The target is the phosphohistidine phosphatase SixA from Pseudomonadota: MELILWRHAEAEDGVPDASRRLTEKGMKQAQSMAQWLKPRLPKHTRIIVSPAKRTQQTVAALCDTYETLEEVGTSTTADKVLATVNWPYEEGAVIVVGHQPTLGQIAAAILGNPYASFSVKKGSIWWLSSKAKDLSSNGSLRLVMVPDMI

The starting design is a 93-residue minibinder: QDAFSEKIIEKAVDLAKDLLAQFLEQNPGIKSAIYTHTLDDLIVGDLPLKFNLKGKFEGDKVKMELTLTDEKGNEKKVEETLDKSELKKDNSS

Here is the predicted structure of the unmutated complex.
Amino acid sequence: MELILWRHAEAEDGVPDASRRLTEKGMKQAQSMAQWLKPRLPKHTRIIVSPAKRTQQTVAALCDTYETLEEVGTSTTADKVLATVNWPYEEGAVIVVGHQPTLGQIAAAILGNPYASFSVKKGSIWWLSSKAKDLSSNGSLRLVMVPDMI
Amino acid sequence: QDAFSEKIIEKAVDLAKDLLAQFLEQNPGIKSAIYTHTLDDLIVGDLPLKFNLKGKFEGDKVKMELTLTDEKGNEKKVEETLDKSELKKDNSS
């Protein structure tokens, strides 16, 4: 199973939190990351996105067709996201467009550190992989890309 | 330089520091240990590499040894001595 964690790009400050938009820089980050990601995606990749405006704007650079789920929103947990995507039991790839600290906690849990978190930067992609269809072994970190590398 | 750009090295070092911080967080009060972590098929940016991390914990210090190896076998070594306080999650997120 492939799990692609994508943190929303740079967003403006403001209230309410759910309505915070991408900055001009954030829009460019999302566009660059989407352009880089698109040719590298497996065919029939499932896309799951937080309801927050900034995550919606980020994924819009990649695709106009995706699922919006509260289970990957700002108030979720790593365990809830992993259950929602059915890690590691599915075939193919799932993109989760979401938030810190949850994305960094998911990556840590997959790598065998369930009480830890990685520093997933704004707009960054962390690509996790598992060959096993059970929890008997950890997943692996396949790829990290950040907007600053593009 | 070779295949290892400054931004790729910086990102690999950030990942290495996150791994050392996690080990320290799981082992509070550790005085002496050797931590190792290997990622054989990591891609950083567009560069496939092997990631080899060793952390030598002694007192309030950790000696980080990071070796990055590209597909042709070229190596880049990064060594740094850190205080344990520097491994707290002060990274901007």

The site is a largely hydrophobic surface formed by target F118, W126 and the stretch from L141 to M149, bordered by polar groups at N113, S117 and S119. The binder lays its first helix across this surface and pairs its second strand with the backbone of target R142 and V144. All structures described here, and every gain, loss or neutral effect, are computational estimates rather than measurements. Each design is compared with the best one so far, called the reference.

## Design 1: Q26N

Q26N, in the binder's first helix, is predicted to be harmful. Q26 hydrogen-bonds to target N113, and the shorter amide may not reach as well. The variant cannot be placed reliably on the target, so this remains an inference.

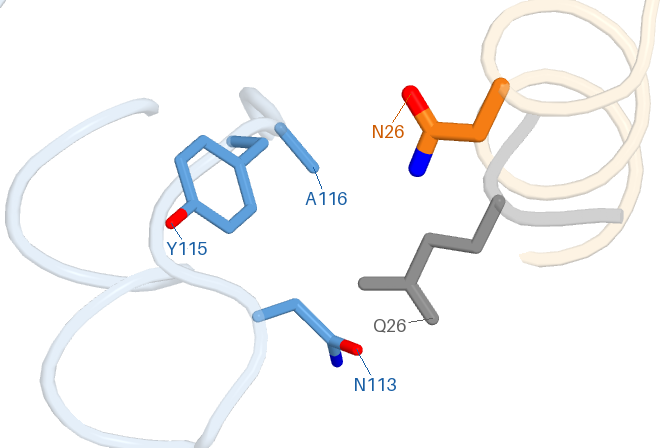
Q26N, with the old side chain in gray, the new one in orange, and target N113, Y115 and A116 in blue. Throughout, dashed lines are the polar contacts of just the one model drawn; the text follows the consensus of the predictions, so the two can differ.

## Design 2: L42P

L42P scores below the reference. L42, in the binder's second strand, rests against target L141. No dependable binding geometry emerges for the variant, but proline lacks a backbone NH and may distort the strand.

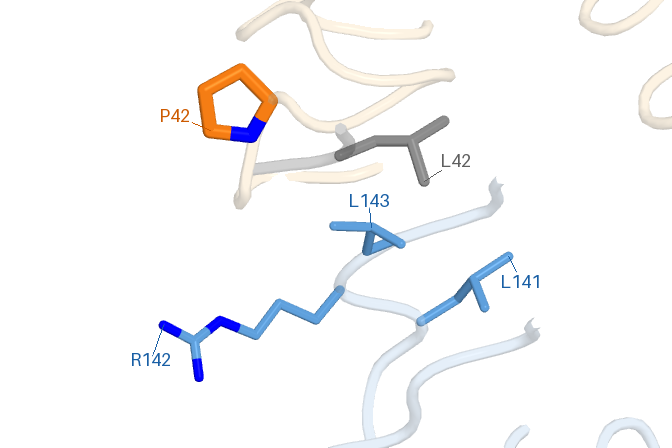
L42P laid onto the earlier design's pose, beside target L141, R142 and L143.

## Design 3: K11I

K11I is predicted to boost binding greatly and is carried forward. Both side chains lie against target V144, V146 and M149, but isoleucine probably suits this nonpolar patch better because it brings no charge. Nearby, binder I8 gains contact with target M149, while binder K7 loses its hydrogen bond to the backbone of target D148.

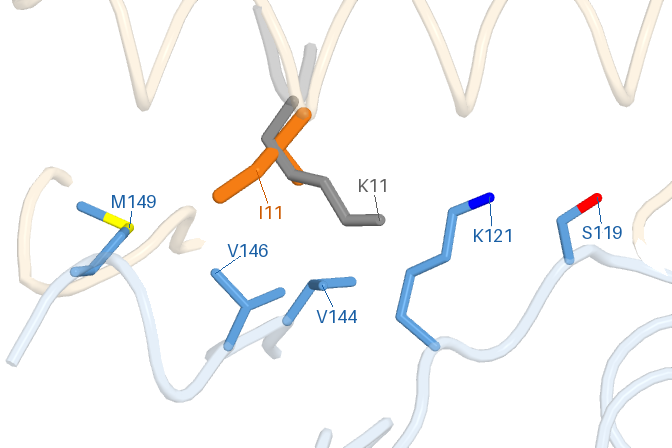
K11I with target V144, V146 and M149.

## Design 4: S92N

S92N is predicted to be harmless, and the reference stands. Binder S92 makes a backbone hydrogen bond to target R7, whereas N92 only grazes it, suggesting that this loop contact contributes little.

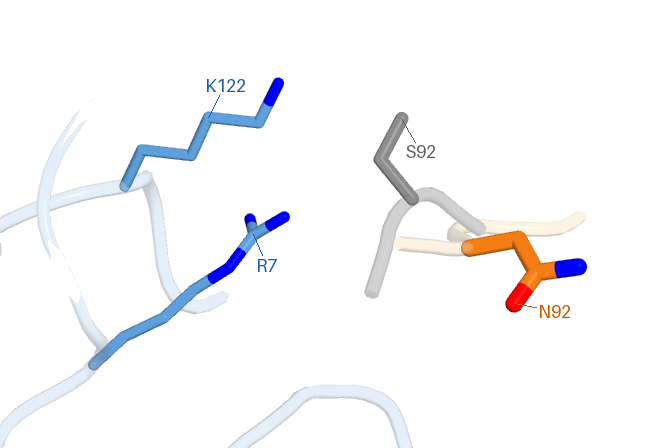
S92N near target R7 and K122.

## Design 5: Q22L

Q22L ranks far lower. Binder Q22 packs against target A116 and F118 and hydrogen-bonds to N113 and the S117 backbone. Leucine keeps the packing but cannot form those bonds, which likely explains the drop.

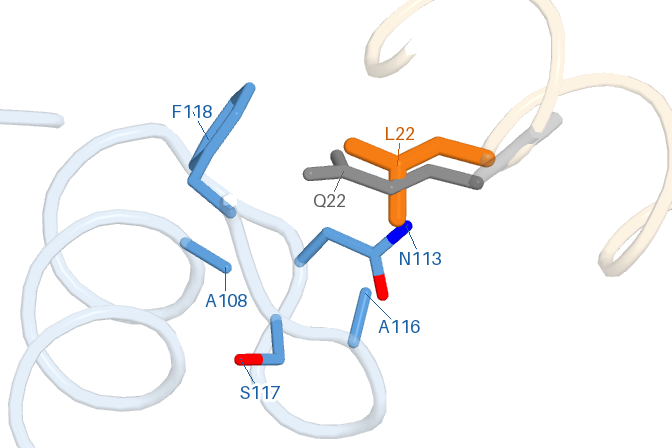
Q22L among target N113, A116, S117 and F118.

## Design 6: Q22S

Q22S is predicted to diminish binding. Serine loses the glutamine's hydrogen bonds and only brushes target N113, A116 and F118. Although polar, it appears too short to span the gap.

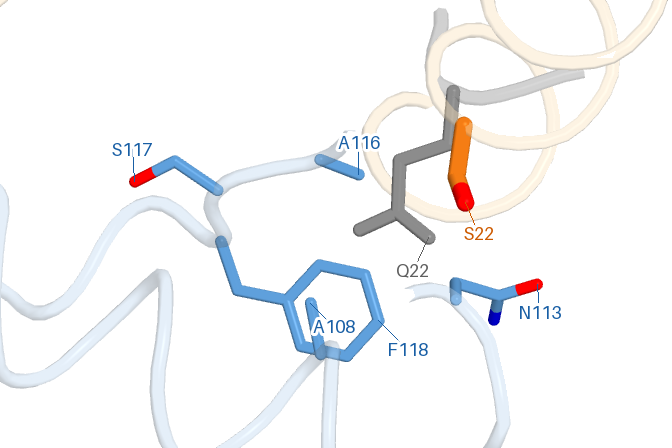
Q22S with target N113, A116, S117 and F118.

## Design 7: Q22N

Q22N scores above the reference and is retained alongside K11I. Asparagine keeps the packing against target A116 and the hydrogen bond to the S117 backbone, while giving up N113 and F118. The S117 bond may be what separates it from leucine and serine, though the contacts do not explain its advantage over glutamine.

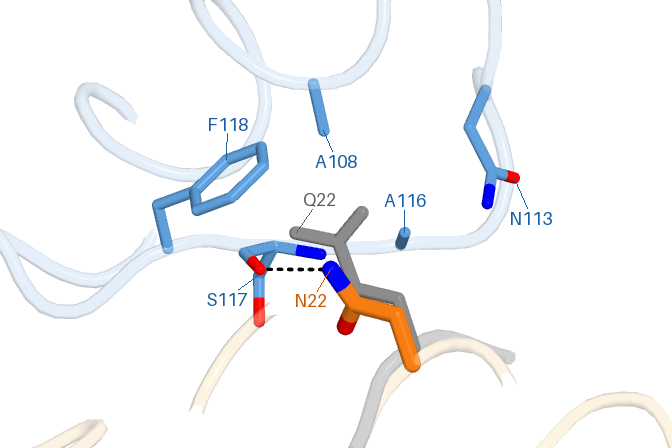
Q22N beside target N113, A116, S117 and F118.

## Design 8: L19T/N22L/L42Y

L19T/N22L/L42Y is predicted to be very harmful. In the reference, binder L19 meets target F118, binder N22 bonds to target S117, and binder L42 meets target L141. The variant's placement is uncertain. Leucine at position 22 is suspect after design 5, but the three effects cannot be separated.

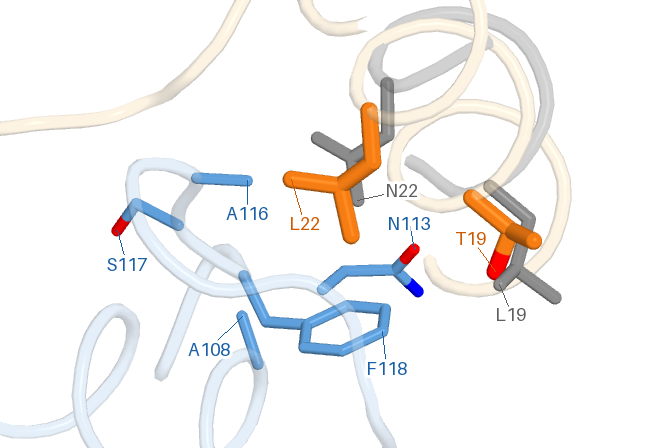
N22L and L19T with target A116, S117 and F118.

## Design 9: N22H

N22H ranks far lower than the reference. Histidine still touches target A116 but loses the S117 backbone bond, perhaps because its ring cannot match the amide's geometry. Binder N91 and S92 also lose their contacts with target P101 and R7. Interactions gained between binder D14 and target K121, and between binder D46 and target W36 and R40, do not compensate.

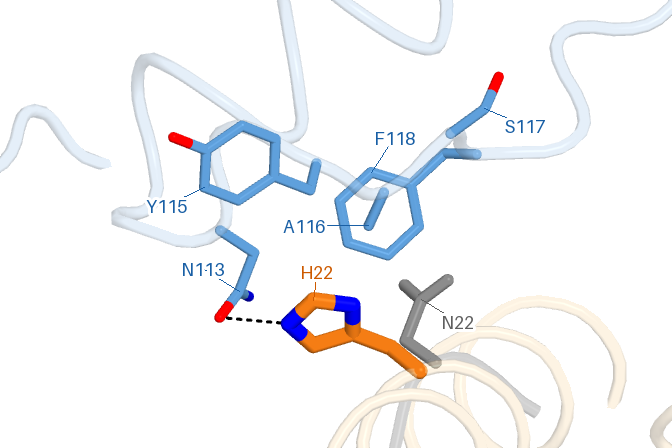
N22H beside target A116, S117 and F118.

## Design 10: L15V/V44Q/S92D

L15V/V44Q/S92D scores far below the reference, and no trustworthy complex results. Binder L15 normally sits against target F118, W126 and L141, a space valine may underfill. Binder V44 only skims target V144, and binder S92 bonds to target R7. No single substitution can be blamed.

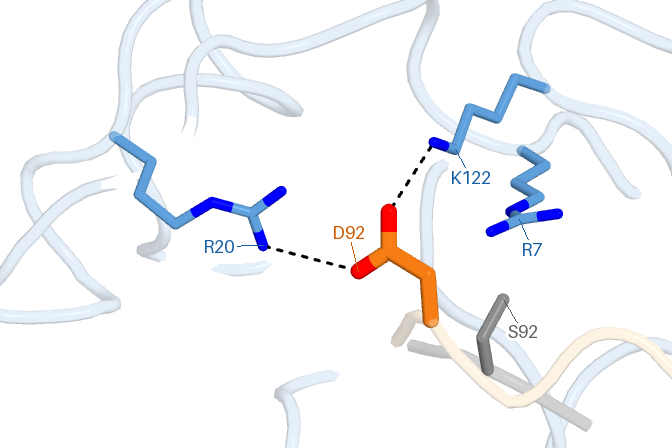
S92D near target R7, R20 and K122.

## Design 11: V44E

V44E is predicted to diminish binding sharply. The valine's slight contact with target V144 does not explain so large an effect, and the variant has no reliable placement. Glutamate may bring a charge too near the hydrophobic surface, or support the strand less well than a β-branched residue.

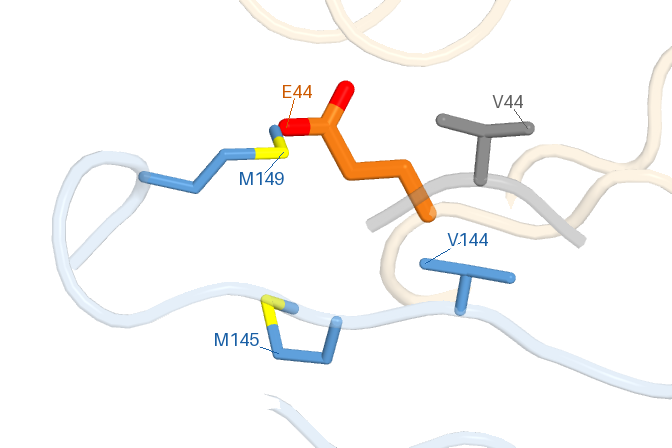
V44E laid onto the earlier design's pose, with target V144, M145 and M149.

## Design 12: K89R

K89R ranks about level with the reference and is not adopted. A hydrogen bond to target S117 gives way to packing against the same residue, so either long, basic side chain seems acceptable in this binder loop.

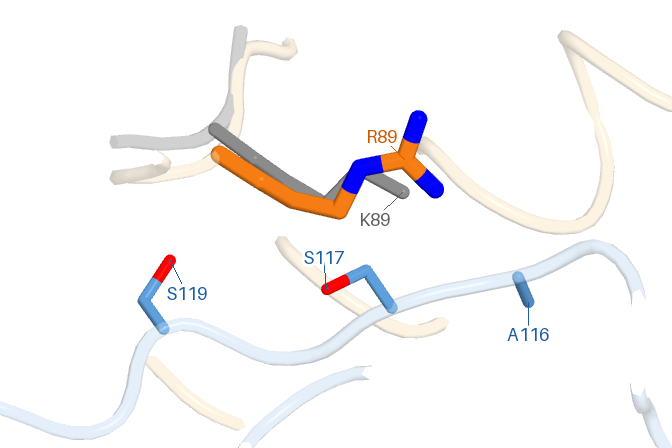
K89R with target A116, S117 and S119.

## Design 13: I8F/Q26A/N91K

I8F/Q26A/N91K is predicted to be harmful. Binder F8 keeps the contact with target M149, but Q26A removes the bond to target N113 and N91K the packing against target P101. Binder D14 and D46 gain the same contacts as in design 9. A cost at position 26 would agree with design 1, though it is not isolated here.

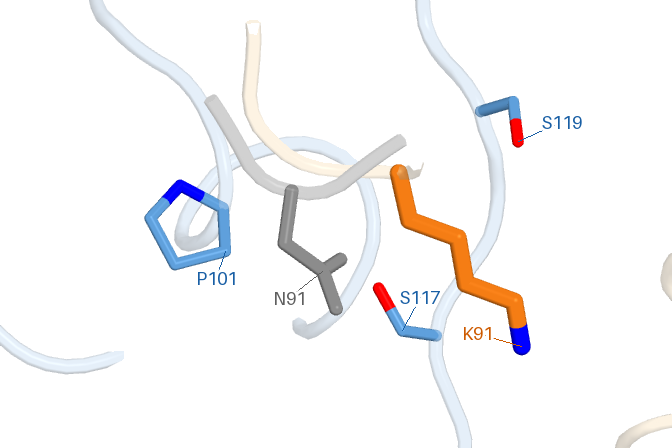
N91K near target P101, S117 and S119.

## Design 14: I8T/L15M/K89L

I8T/L15M/K89L ranks lower. Binder T8 hardly reaches target M149, binder M15 keeps target W126 but loses F118 and L141, and K89L removes the bond to target S117. Binder I11 also leaves target V144, while binder V44 gains target M149. Thinner hydrophobic packing along the helix is a plausible cause.

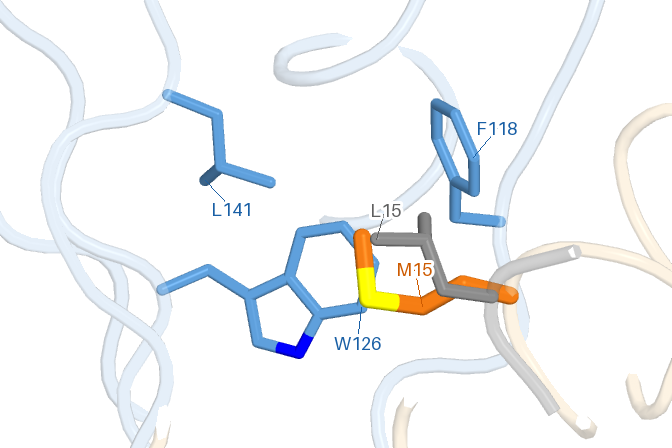
L15M with target F118, W126 and L141.

## Design 15: I30V

I30V is predicted to be neutral, leaving the reference unchanged. Neither side chain makes lasting contact with the target from this binder loop, which fits the lack of effect.

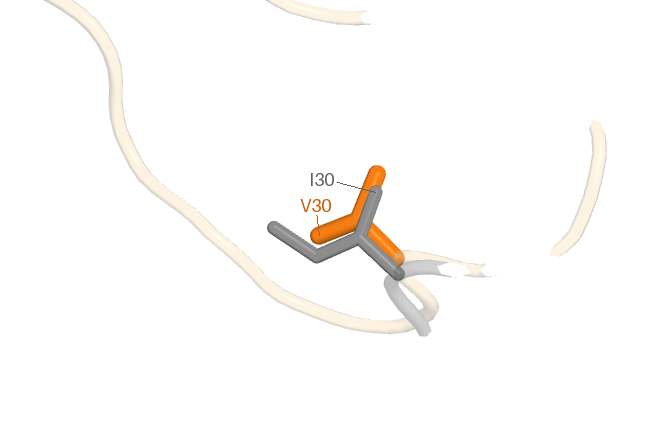
I30V, with no target residue close enough to be drawn.

## Design 16: I11V/L19F/I43M

I11V/L19F/I43M is predicted to be helpful and becomes the reference. Each binder position keeps its target partners: V11 meets V144, V146 and M149, F19 meets F118, and M43 rests on L143 while pairing with the backbone of R142 and V144. Binder D46 engages target W36 and R40, as in the starting design, and binder I8 leaves target M149. Aromatic packing at position 19 may help, but the gain belongs to the set as a whole.

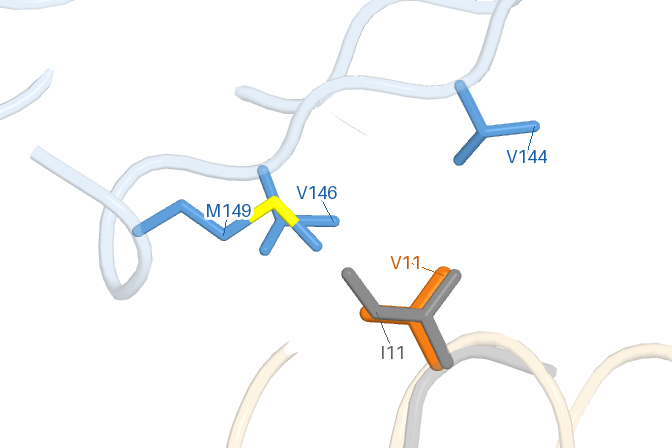
I11V with target V144, V146 and M149.

## The final design and what the target favors

The best design, K11V/L19F/Q22N/I43M relative to the start, ranks far above it and has a confidently predicted interface: QDAFSEKIIEVAVDLAKDFLANFLEQNPGIKSAIYTHTLDDLMVGDLPLKFNLKGKFEGDKVKMELTLTDEKGNEKKVEETLDKSELKKDNSS

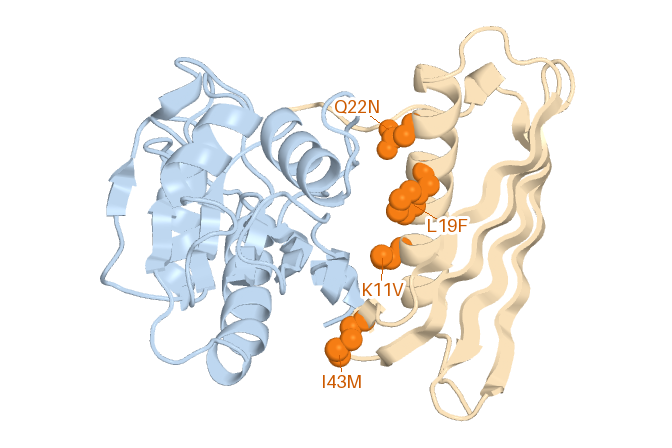
The final complex, with the target in pale blue, the binder in pale orange and the side chains that differ from the start as orange spheres.

The predictions favor a binder helix with a hydrophobic face. Position 11 suits a branched nonpolar residue, isoleucine or valine, against target V144, V146 and M149. Leucine at 15 spans target F118, W126 and L141, and leucine or phenylalanine at 19 covers F118, although these two positions are varied only in combinations. At the polar border, reach appears important: asparagine at 22 bonds to the target S117 backbone, and glutamine at 26 to target N113. Binder D18, never varied, bonds to target S119.

Beside the helix, the predictions favor an intact strand, with leucine at 42, valine at 44, and the backbone of positions 43 and 45 paired with the target's strand. They disfavor lysine at 11, proline at 42, glutamate at 44, a shorter side chain at 26, and leucine, serine or histidine at 22. Conservative substitutions at binder loop positions 30, 89 and 92 are expected to make little difference.